Sequence Variants of a Nanobody Against an ASCH Domain

The target is an ASCH domain-containing protein from Nostocales, possibly one domain of a longer chain: MKALSVRQPWAWAIIYALKDIENRGWPIHYRGDILIHAAKTCTKKEYQVAREFCQGMGIVIPDLISLRRGQVIGIVTIVDCKFSQVASGWGLPGQYHWKLENPREITPIPYIGRLGIFEVPDDLVMEVAA

The starting binder is a nanobody (VHH): ELQLVESGGGLVQAGGSLTVSCAASGSGYDIDEMGWSRQAPGKERELVAEISRDGDTNYADTVKGRFTISRDNAKNTLYLQMNSLKPEDTAMYYCAAEAAEFTFYPQDVYWGQGTQVTVSG

Backbone model:
């Protein structure tokens, strides 16, 4: 199954806070389900910037220590990809906006993040019942 | 902007050895995974090796046992030691790094311009 590494707390926001746009400098042509891998690295400065952004949207993020890292944490569906010069909700200006739908939890999988889009064995993936 | 500059490519005889390196420069970036990919003429780019910040490695089967990836986190420099080189290893070798700017910028994969490795004989 395809996977993408996303830094915390943005990985949490995709699965739990309805973050429906992932910002990347490159377009994606793949459409379908993708695993969200929470990257191992998260600095205090990066966390504080994200906390302020989420607070401006009325979203309270978990404490830094409680965020899962170095793990696959959920599944989301990539449904579209468009370049935008204009900010839009979770979307930053001057970025490709990867449109995400249907976020759902899995039983977390400790996993080493890889460059770009990588593969995780399907038999490791167990969705949590809604 | 994060810049990745490869060096150390060249012409080498089959059975020989070569080290390529990649220097990452640009203030304000936090680099996670780094790796090497290669592209031979008329072929798609393929992953050769990658290494995490903590030193966990992954190798393509075609190079396992012959190539060694390493990194110096203090210098943000990536290395690939290539031993027992074959003509099939001839390609442009590209450095890649997954990184985010310290401020609110998206996480992305950055690529170098490549260094040519040519294995003859």
């Amino acid at each position: 199954m395809k996977a993408l590494s996303v830094r915390q707390p943005w990985a949490w926001a995709i699965i739990y806070a309805l973050k429906d746009i992932e910002n990347r400098g490159w377009p994606i042509h793949y459409r379908g389900d993708i695993l969200i891998h929470a990257a191992k690295t998260c600095t205090k400065k990066e966390y504080q910037v994200a906390r302020e952004f989420c607070q401006g949207m009325g979203i309270v993020i978990p404490d830094l220590i409680s965020l899962r890292r170095g793990q696959v944490i959920g599944i989301v569906t990539i449904v579209d990809c468009k370049f935008s010069q204009v900010a839009s909700g979770w979307g930053l200006p001057g970025q490709y906006h990867w449109k995400l739908e249907n976020p759902r939890e899995i039983t977390p999988i400790p996993y080493i993040g890889r460059l770009g889009i990588f593969e995780v064995p399907d038999d490791l993936v167990m969705e949590v019942a809604a | 902007e994060l810049q990745l500059v490869e060096s150390g490519g060249g012409l080498v005889q089959a059975g020989g050895s070569l080290t390529v390196s990649c220097a990452a420069s640009g203030s304000g970036y936090d680099i996670d995974e780094m790796g090497w990919s290669r592209q031979a003429p008329g072929k798609e780019r393929e992953l050769v090796a990658e290494i995490s910040r903590d030193g966990d490695t992954n190798y393509a089967d075609t190079v396992k046992g012959r190539f060694t990836i390493s990194r110096d986190n203090a210098k943000n420099t990536l290395y690939l030691q290539m031993n027992s080189l074959k003509p099939e290893d001839t390609a442009m070798y590209y450095c890649a790094a997954e990184a985010a700017e310290f401020t609110f910028y998206p996480q992305d994969v950055y690529w170098g311009q490549g260094t040519q490795v040519t294995v003859s004989g």

Residues are numbered sequentially along each chain, not by an antibody scheme. The site on the target combines basic residues (Arg7, Arg24, Lys40, Arg114), nonpolar side chains (including Trp26, Leu92, Ile112 and Leu115) and exposed backbone. The starting binder meets the basic residues with carboxylates, pairing Asp30 and Asp32 with target Arg7, Glu98 with Arg24, Asp54 with Lys40, and Glu50 with Arg114.

Each effect rests on a computer model's assessment of the interface, so structures and outcomes alike are computed, not measured. Every variant is made from, and compared with, the best design so far, called the parent sequence.

1. The CDR3 mutation p.Val109Leu has a large positive predicted effect. Valine only grazes target Trp26, Leu115 and Gly116, whereas leucine rests against Trp26. Its extra carbon probably supplies the reach needed to cover part of the indole ring. This variant becomes the parent sequence.

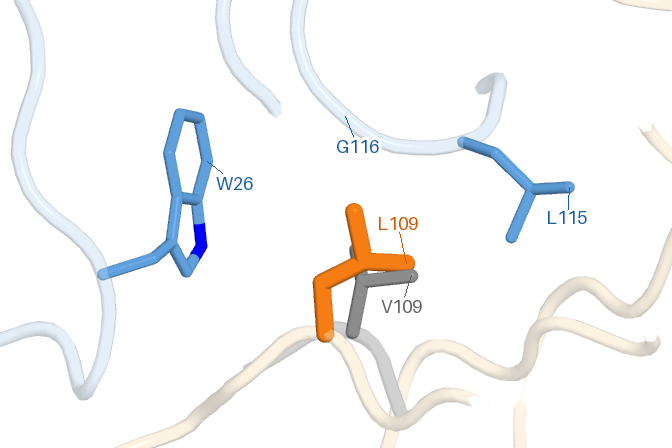
The p.Val109Leu site, with the old side chain in gray, the new one in orange, and target Trp26, Leu115 and Gly116 in blue. Each close-up shows one of several predicted models, with close polar atoms joined by dashes; only those that persist from model to model count as bonds in the text.

2. With p.Glu50Trp in CDR2, predicted affinity is much lower. Glutamate lies against target Arg114 and hydrogen-bonds to the backbone of Leu115. The tryptophan variant cannot be placed reliably, so its contacts are unknown, but removing the carboxylate is a plausible cause of the loss.

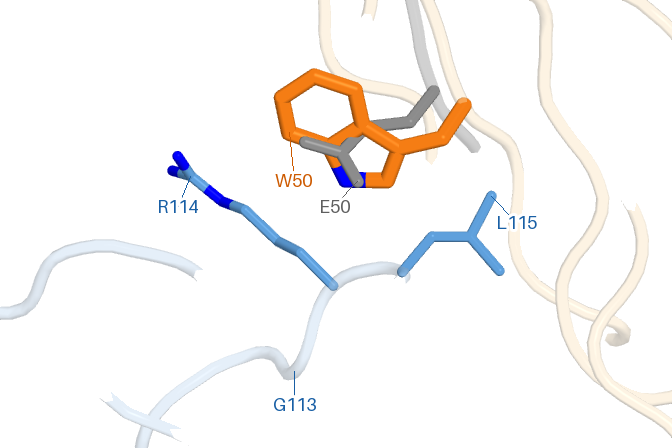
The p.Glu50Trp site with target Gly113, Arg114 and Leu115.

3. The pair p.Met34Leu + p.Asp56Met is predicted to be deleterious. In CDR1, either residue at position 34 makes only marginal contact with target Leu115. In CDR2, methionine keeps the contact of Asp56 with target Ile112 but cannot form its salt bridge to Arg114. The lost charge is the likelier explanation, although neither mutation is tested alone.

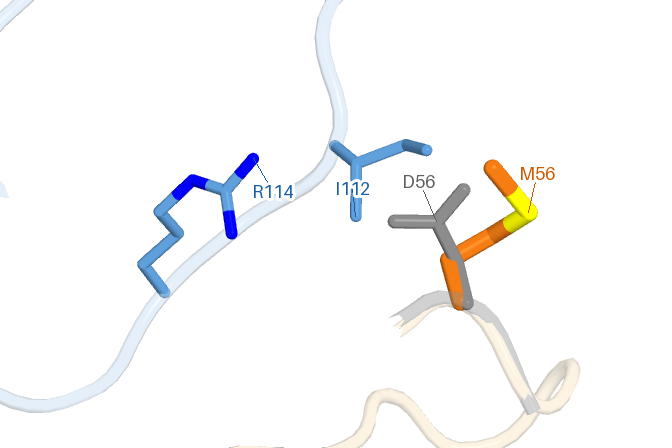
The p.Asp56Met site with target Ile112 and Arg114.

4. Predicted affinity decreases sharply with p.Glu98Ala in CDR3. Glutamate forms a salt bridge with target Arg24, lies against Leu115 and hydrogen-bonds to the backbone of Gly116. Alanine retains only a glancing contact with Leu115. Binder Gln107 also loses its hydrogen bonds to the backbone of target Ser5 and Arg7, suggesting that the disturbance spreads through the loop.

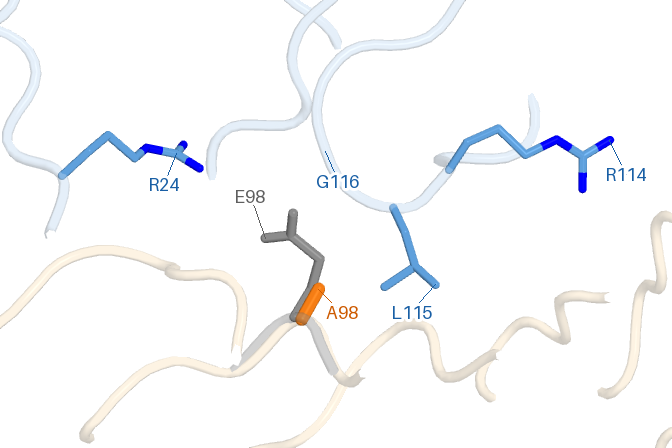
The p.Glu98Ala site with target Arg24, Arg114, Leu115 and Gly116.

5. The mutation p.Ala100Ile, also in CDR3, is predicted to be neutral. Both side chains sit against target Arg7. Binder Phe102 and Tyr105 gain contacts with target Thr43 and Trp10, respectively, while binder Arg53 approaches the like charge of target Arg7. These changes may offset one another, and the mutation is not kept.

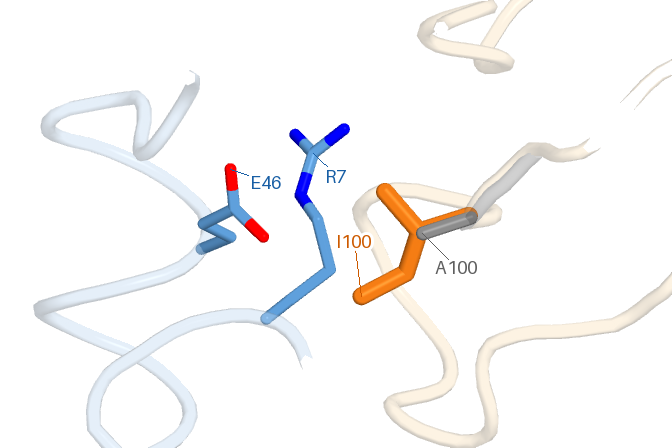
The p.Ala100Ile site with target Arg7 and Glu46.

6. For p.Pro106Ile in CDR3, predicted affinity is higher. Proline contacts target Asn23, Leu92 and Gln95, and isoleucine keeps the first two, so the local contacts do not explain the gain. Elsewhere, binder Arg53 meets target Thr41, and binder Tyr105 replaces Phe102 against target Lys45. Releasing the proline's constraint may let the loop settle differently. The mutation joins the parent sequence.

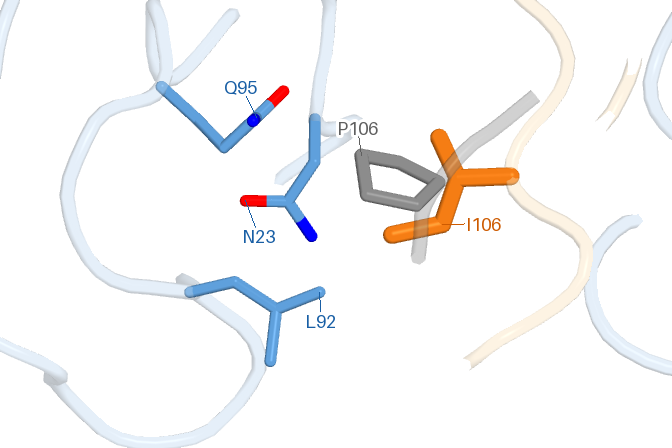
The p.Pro106Ile site with target Asn23, Leu92 and Gln95.

7. Shortening a CDR3 side chain by p.Glu98Asp is predicted to be harmless, but brings no gain and is not kept. Like alanine, aspartate loses the salt bridge to target Arg24 and the hydrogen bond to Gly116, and scarcely reaches Leu115. Those direct contacts therefore seem dispensable. The contrast with alanine suggests that negative charge near this basic surface matters more, although the two variants have different parent sequences.

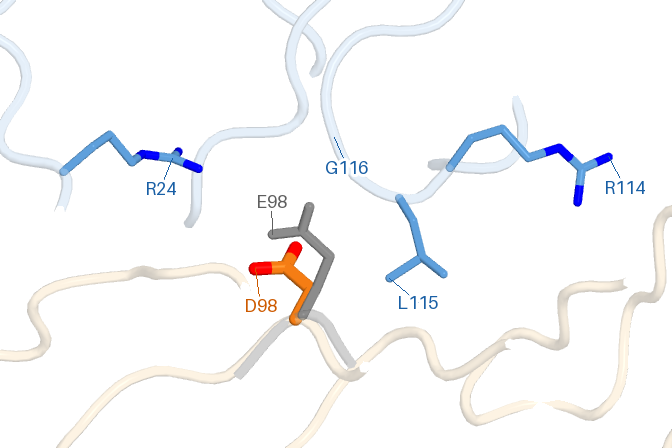
The p.Glu98Asp site with target Arg24, Arg114, Leu115 and Gly116.

8. At the base of CDR3, p.Ala96Tyr is predicted to be very harmful. Alanine only brushes target Leu115, and the tyrosine variant yields no dependable model of the complex. A residue with little target contact may still have little room around it, and an aromatic ring could crowd the interface or the binder itself.

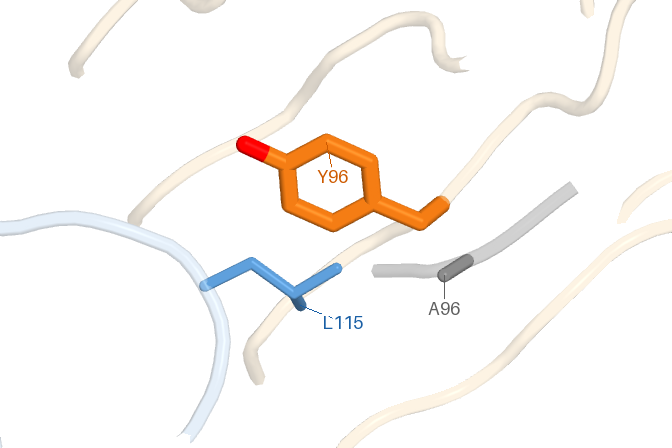
The p.Ala96Tyr site with target Leu115.

9. The predicted effect of p.Tyr105Asp + p.Asp108Leu, both in CDR3, is strongly negative. Tyr105 lies along target Lys45, Glu46 and Val49, whereas aspartate contacts Trp10 instead. Binder Asp108 rests on target Arg24 and hydrogen-bonds to Trp26 and the Gly25 backbone, bonds that a leucine side chain cannot make. Either loss, or both, could be responsible.

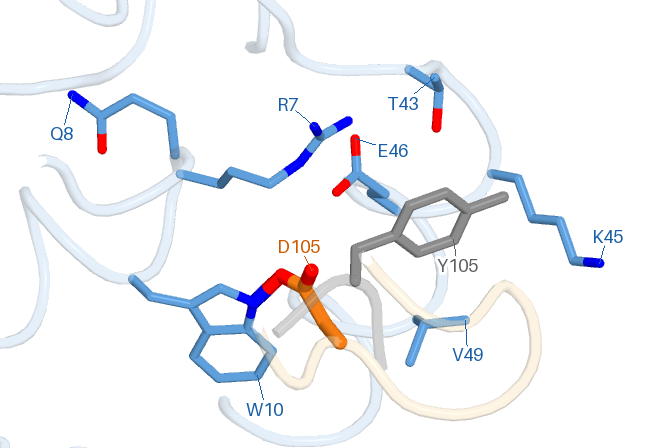
The p.Tyr105Asp site with target residues including Trp10, Lys45, Glu46 and Val49.

10. In CDR1, p.Asp32Trp gives far lower predicted affinity. Tryptophan lies against target Arg7 but gives up the salt bridge that aspartate makes there. Binder Asp30 also loses its bridge to that arginine, and binder Glu33 loses contact with target Gly113 and Arg114. A bulky, uncharged residue appears to disrupt the whole acidic cluster.

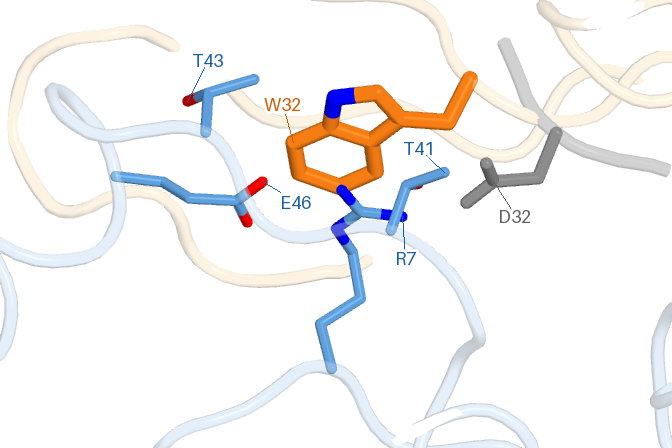
The p.Asp32Trp site with target Arg7, Thr41, Thr43 and Glu46.

11. The CDR3 pair p.Phe102Pro + p.Phe104Gly is predicted to be beneficial. Phe102 has no consistent partner, and proline just reaches target Lys45. Phe104 contacts target Phe53 and Leu92 and makes a backbone hydrogen bond to Trp10, while glycine merely skims the surface. Elsewhere, binder Asp30 meets target Thr43, binder Arg53 hydrogen-bonds to target Thr41, and binder Tyr105 exchanges target Lys45 and Glu46 for Trp10. Proline and glycine may favor a turn that outweighs the lost aromatic packing, but their contributions cannot be separated. Both enter the parent sequence.

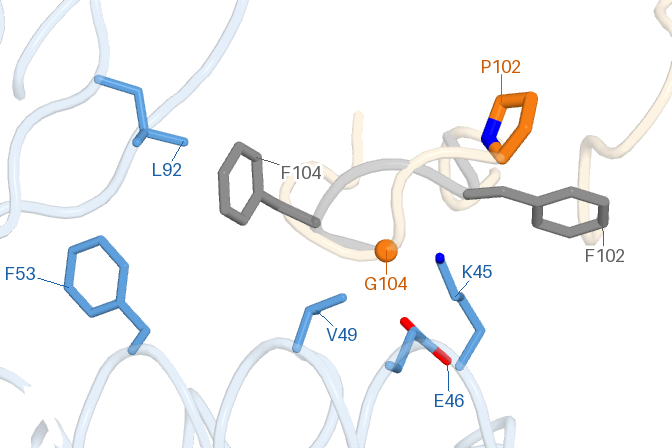
The p.Phe102Pro + p.Phe104Gly sites with target Lys45, Glu46, Val49, Phe53 and Leu92.

12. Predicted affinity decreases greatly with p.Glu50Leu in CDR2. Leucine preserves the packing against target Arg114 and Leu115 but loses the hydrogen bond to the Leu115 backbone. Taken with the tryptophan variant, this suggests that nonpolar contact cannot replace a carboxylate that accepts a hydrogen bond beside an arginine.

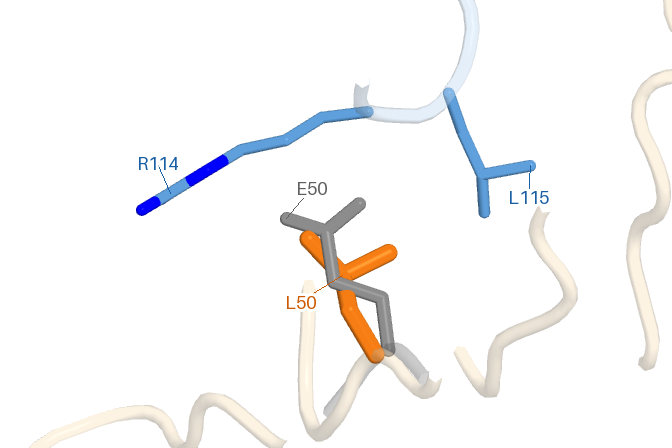
The p.Glu50Leu site with target Arg114 and Leu115.

13. Together, p.Met34Thr + p.Ala100Pro, in CDR1 and CDR3, are predicted to be highly deleterious. Binder position 34 still hardly meets target Leu115, and proline keeps alanine's contact with target Arg7 while adding Glu46. Binder Asp30 loses target Thr43, but the contacts do not account for so large a decline. Threonine may weaken the nanobody's core, or proline may strain the loop.

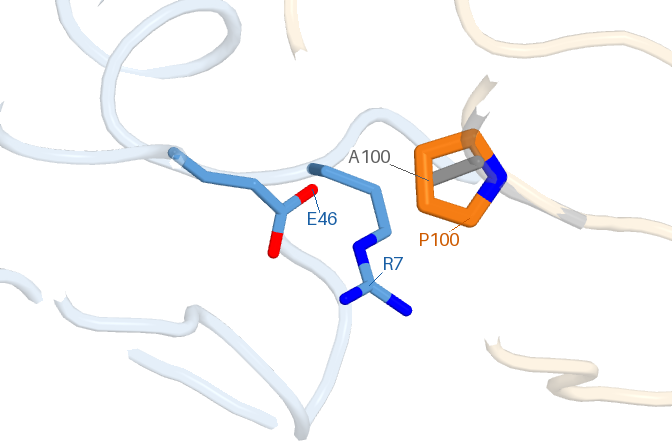
The p.Ala100Pro site with target Arg7 and Glu46.

14. The CDR3 combination p.Ala96Arg + p.Asp108Ala has a large negative predicted effect. In the parent sequence, Ala96 sits at the edge of target Leu115, and Asp108 hydrogen-bonds to target Gly25 and Trp26. The variant's binding geometry is too uncertain to interpret. Added bulk at 96 and removal of the carboxylate at 108 echo variants 8 and 9, and either could contribute.

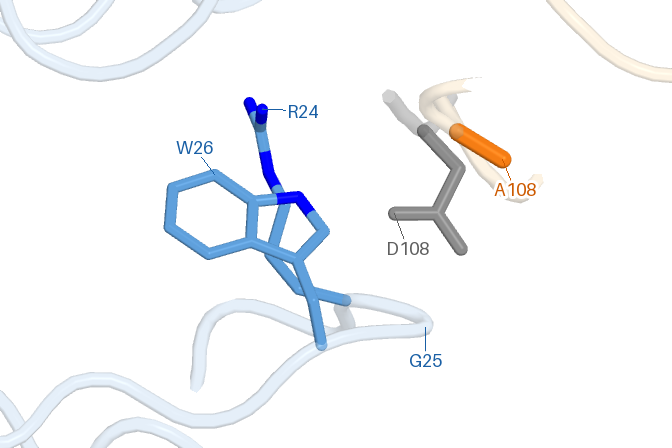
The p.Asp108Ala site with target Arg24, Gly25 and Trp26.

15. With p.Ser52Lys in CDR2, predicted affinity is lower. Serine scarcely contacts target Ile112, whereas lysine lies against it and hydrogen-bonds to the Gly113 backbone. However, binder Asp32 loses its salt bridge to target Arg7, Glu33 its contact with target Gly113, and Arg53 its hydrogen bond to target Thr41. A long cation beside this basic surface seems to cost more elsewhere than it gains locally.

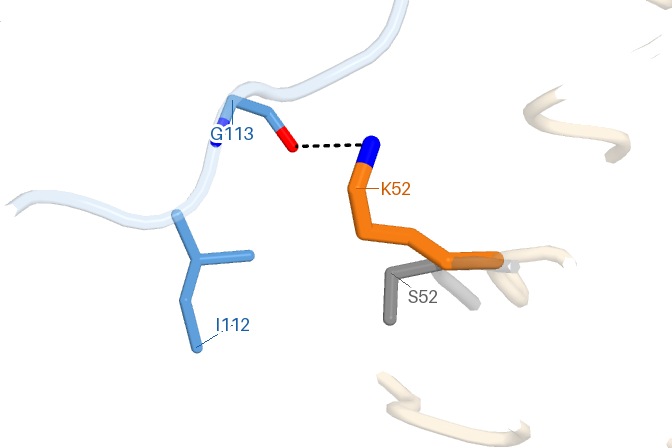
The p.Ser52Lys site with target Ile112 and Gly113.

The best design is variant 11, which carries p.Phe102Pro + p.Phe104Gly + p.Pro106Ile + p.Val109Leu and has much higher predicted affinity than the start. Its sequence is: ELQLVESGGGLVQAGGSLTVSCAASGSGYDIDEMGWSRQAPGKERELVAEISRDGDTNYADTVKGRFTISRDNAKNTLYLQMNSLKPEDTAMYYCAAEAAEPTGYIQDLYWGQGTQVTVSG

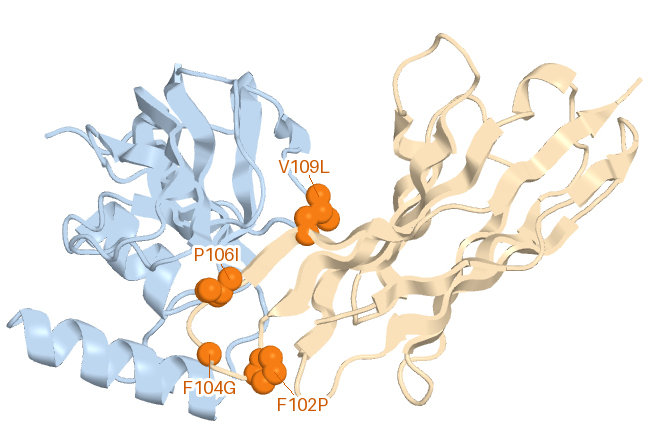
The final complex, with the target in pale blue, the binder in pale orange, and side chains that differ from the start as orange spheres.

Against this target, the predictions favor an acidic binding face. Binder Asp30 and Asp32 pair with target Arg7, Asp54 pairs with target Lys40, and Glu33 and Glu50 lie along the target loop bearing Arg114 and Leu115. Binder position 98 accepts either glutamate or aspartate. Binder Gln107 and Asp108 supply hydrogen bonds to the target backbone, although neither is tested alone.

In CDR3, the predictions also favor isoleucine at 106 against target Leu92, and proline at 102 together with glycine at 104, beside a Tyr105 that covers target Trp10, Val49 and Phe53. Leucine is strongly preferred to valine at 109, though its contact with target Trp26 is not evident in the final model. The predictions argue against removing the carboxylate at binder positions 32, 50 or 98, adding bulk at 96, placing lysine at 52, or combining threonine at 34 with proline at 100.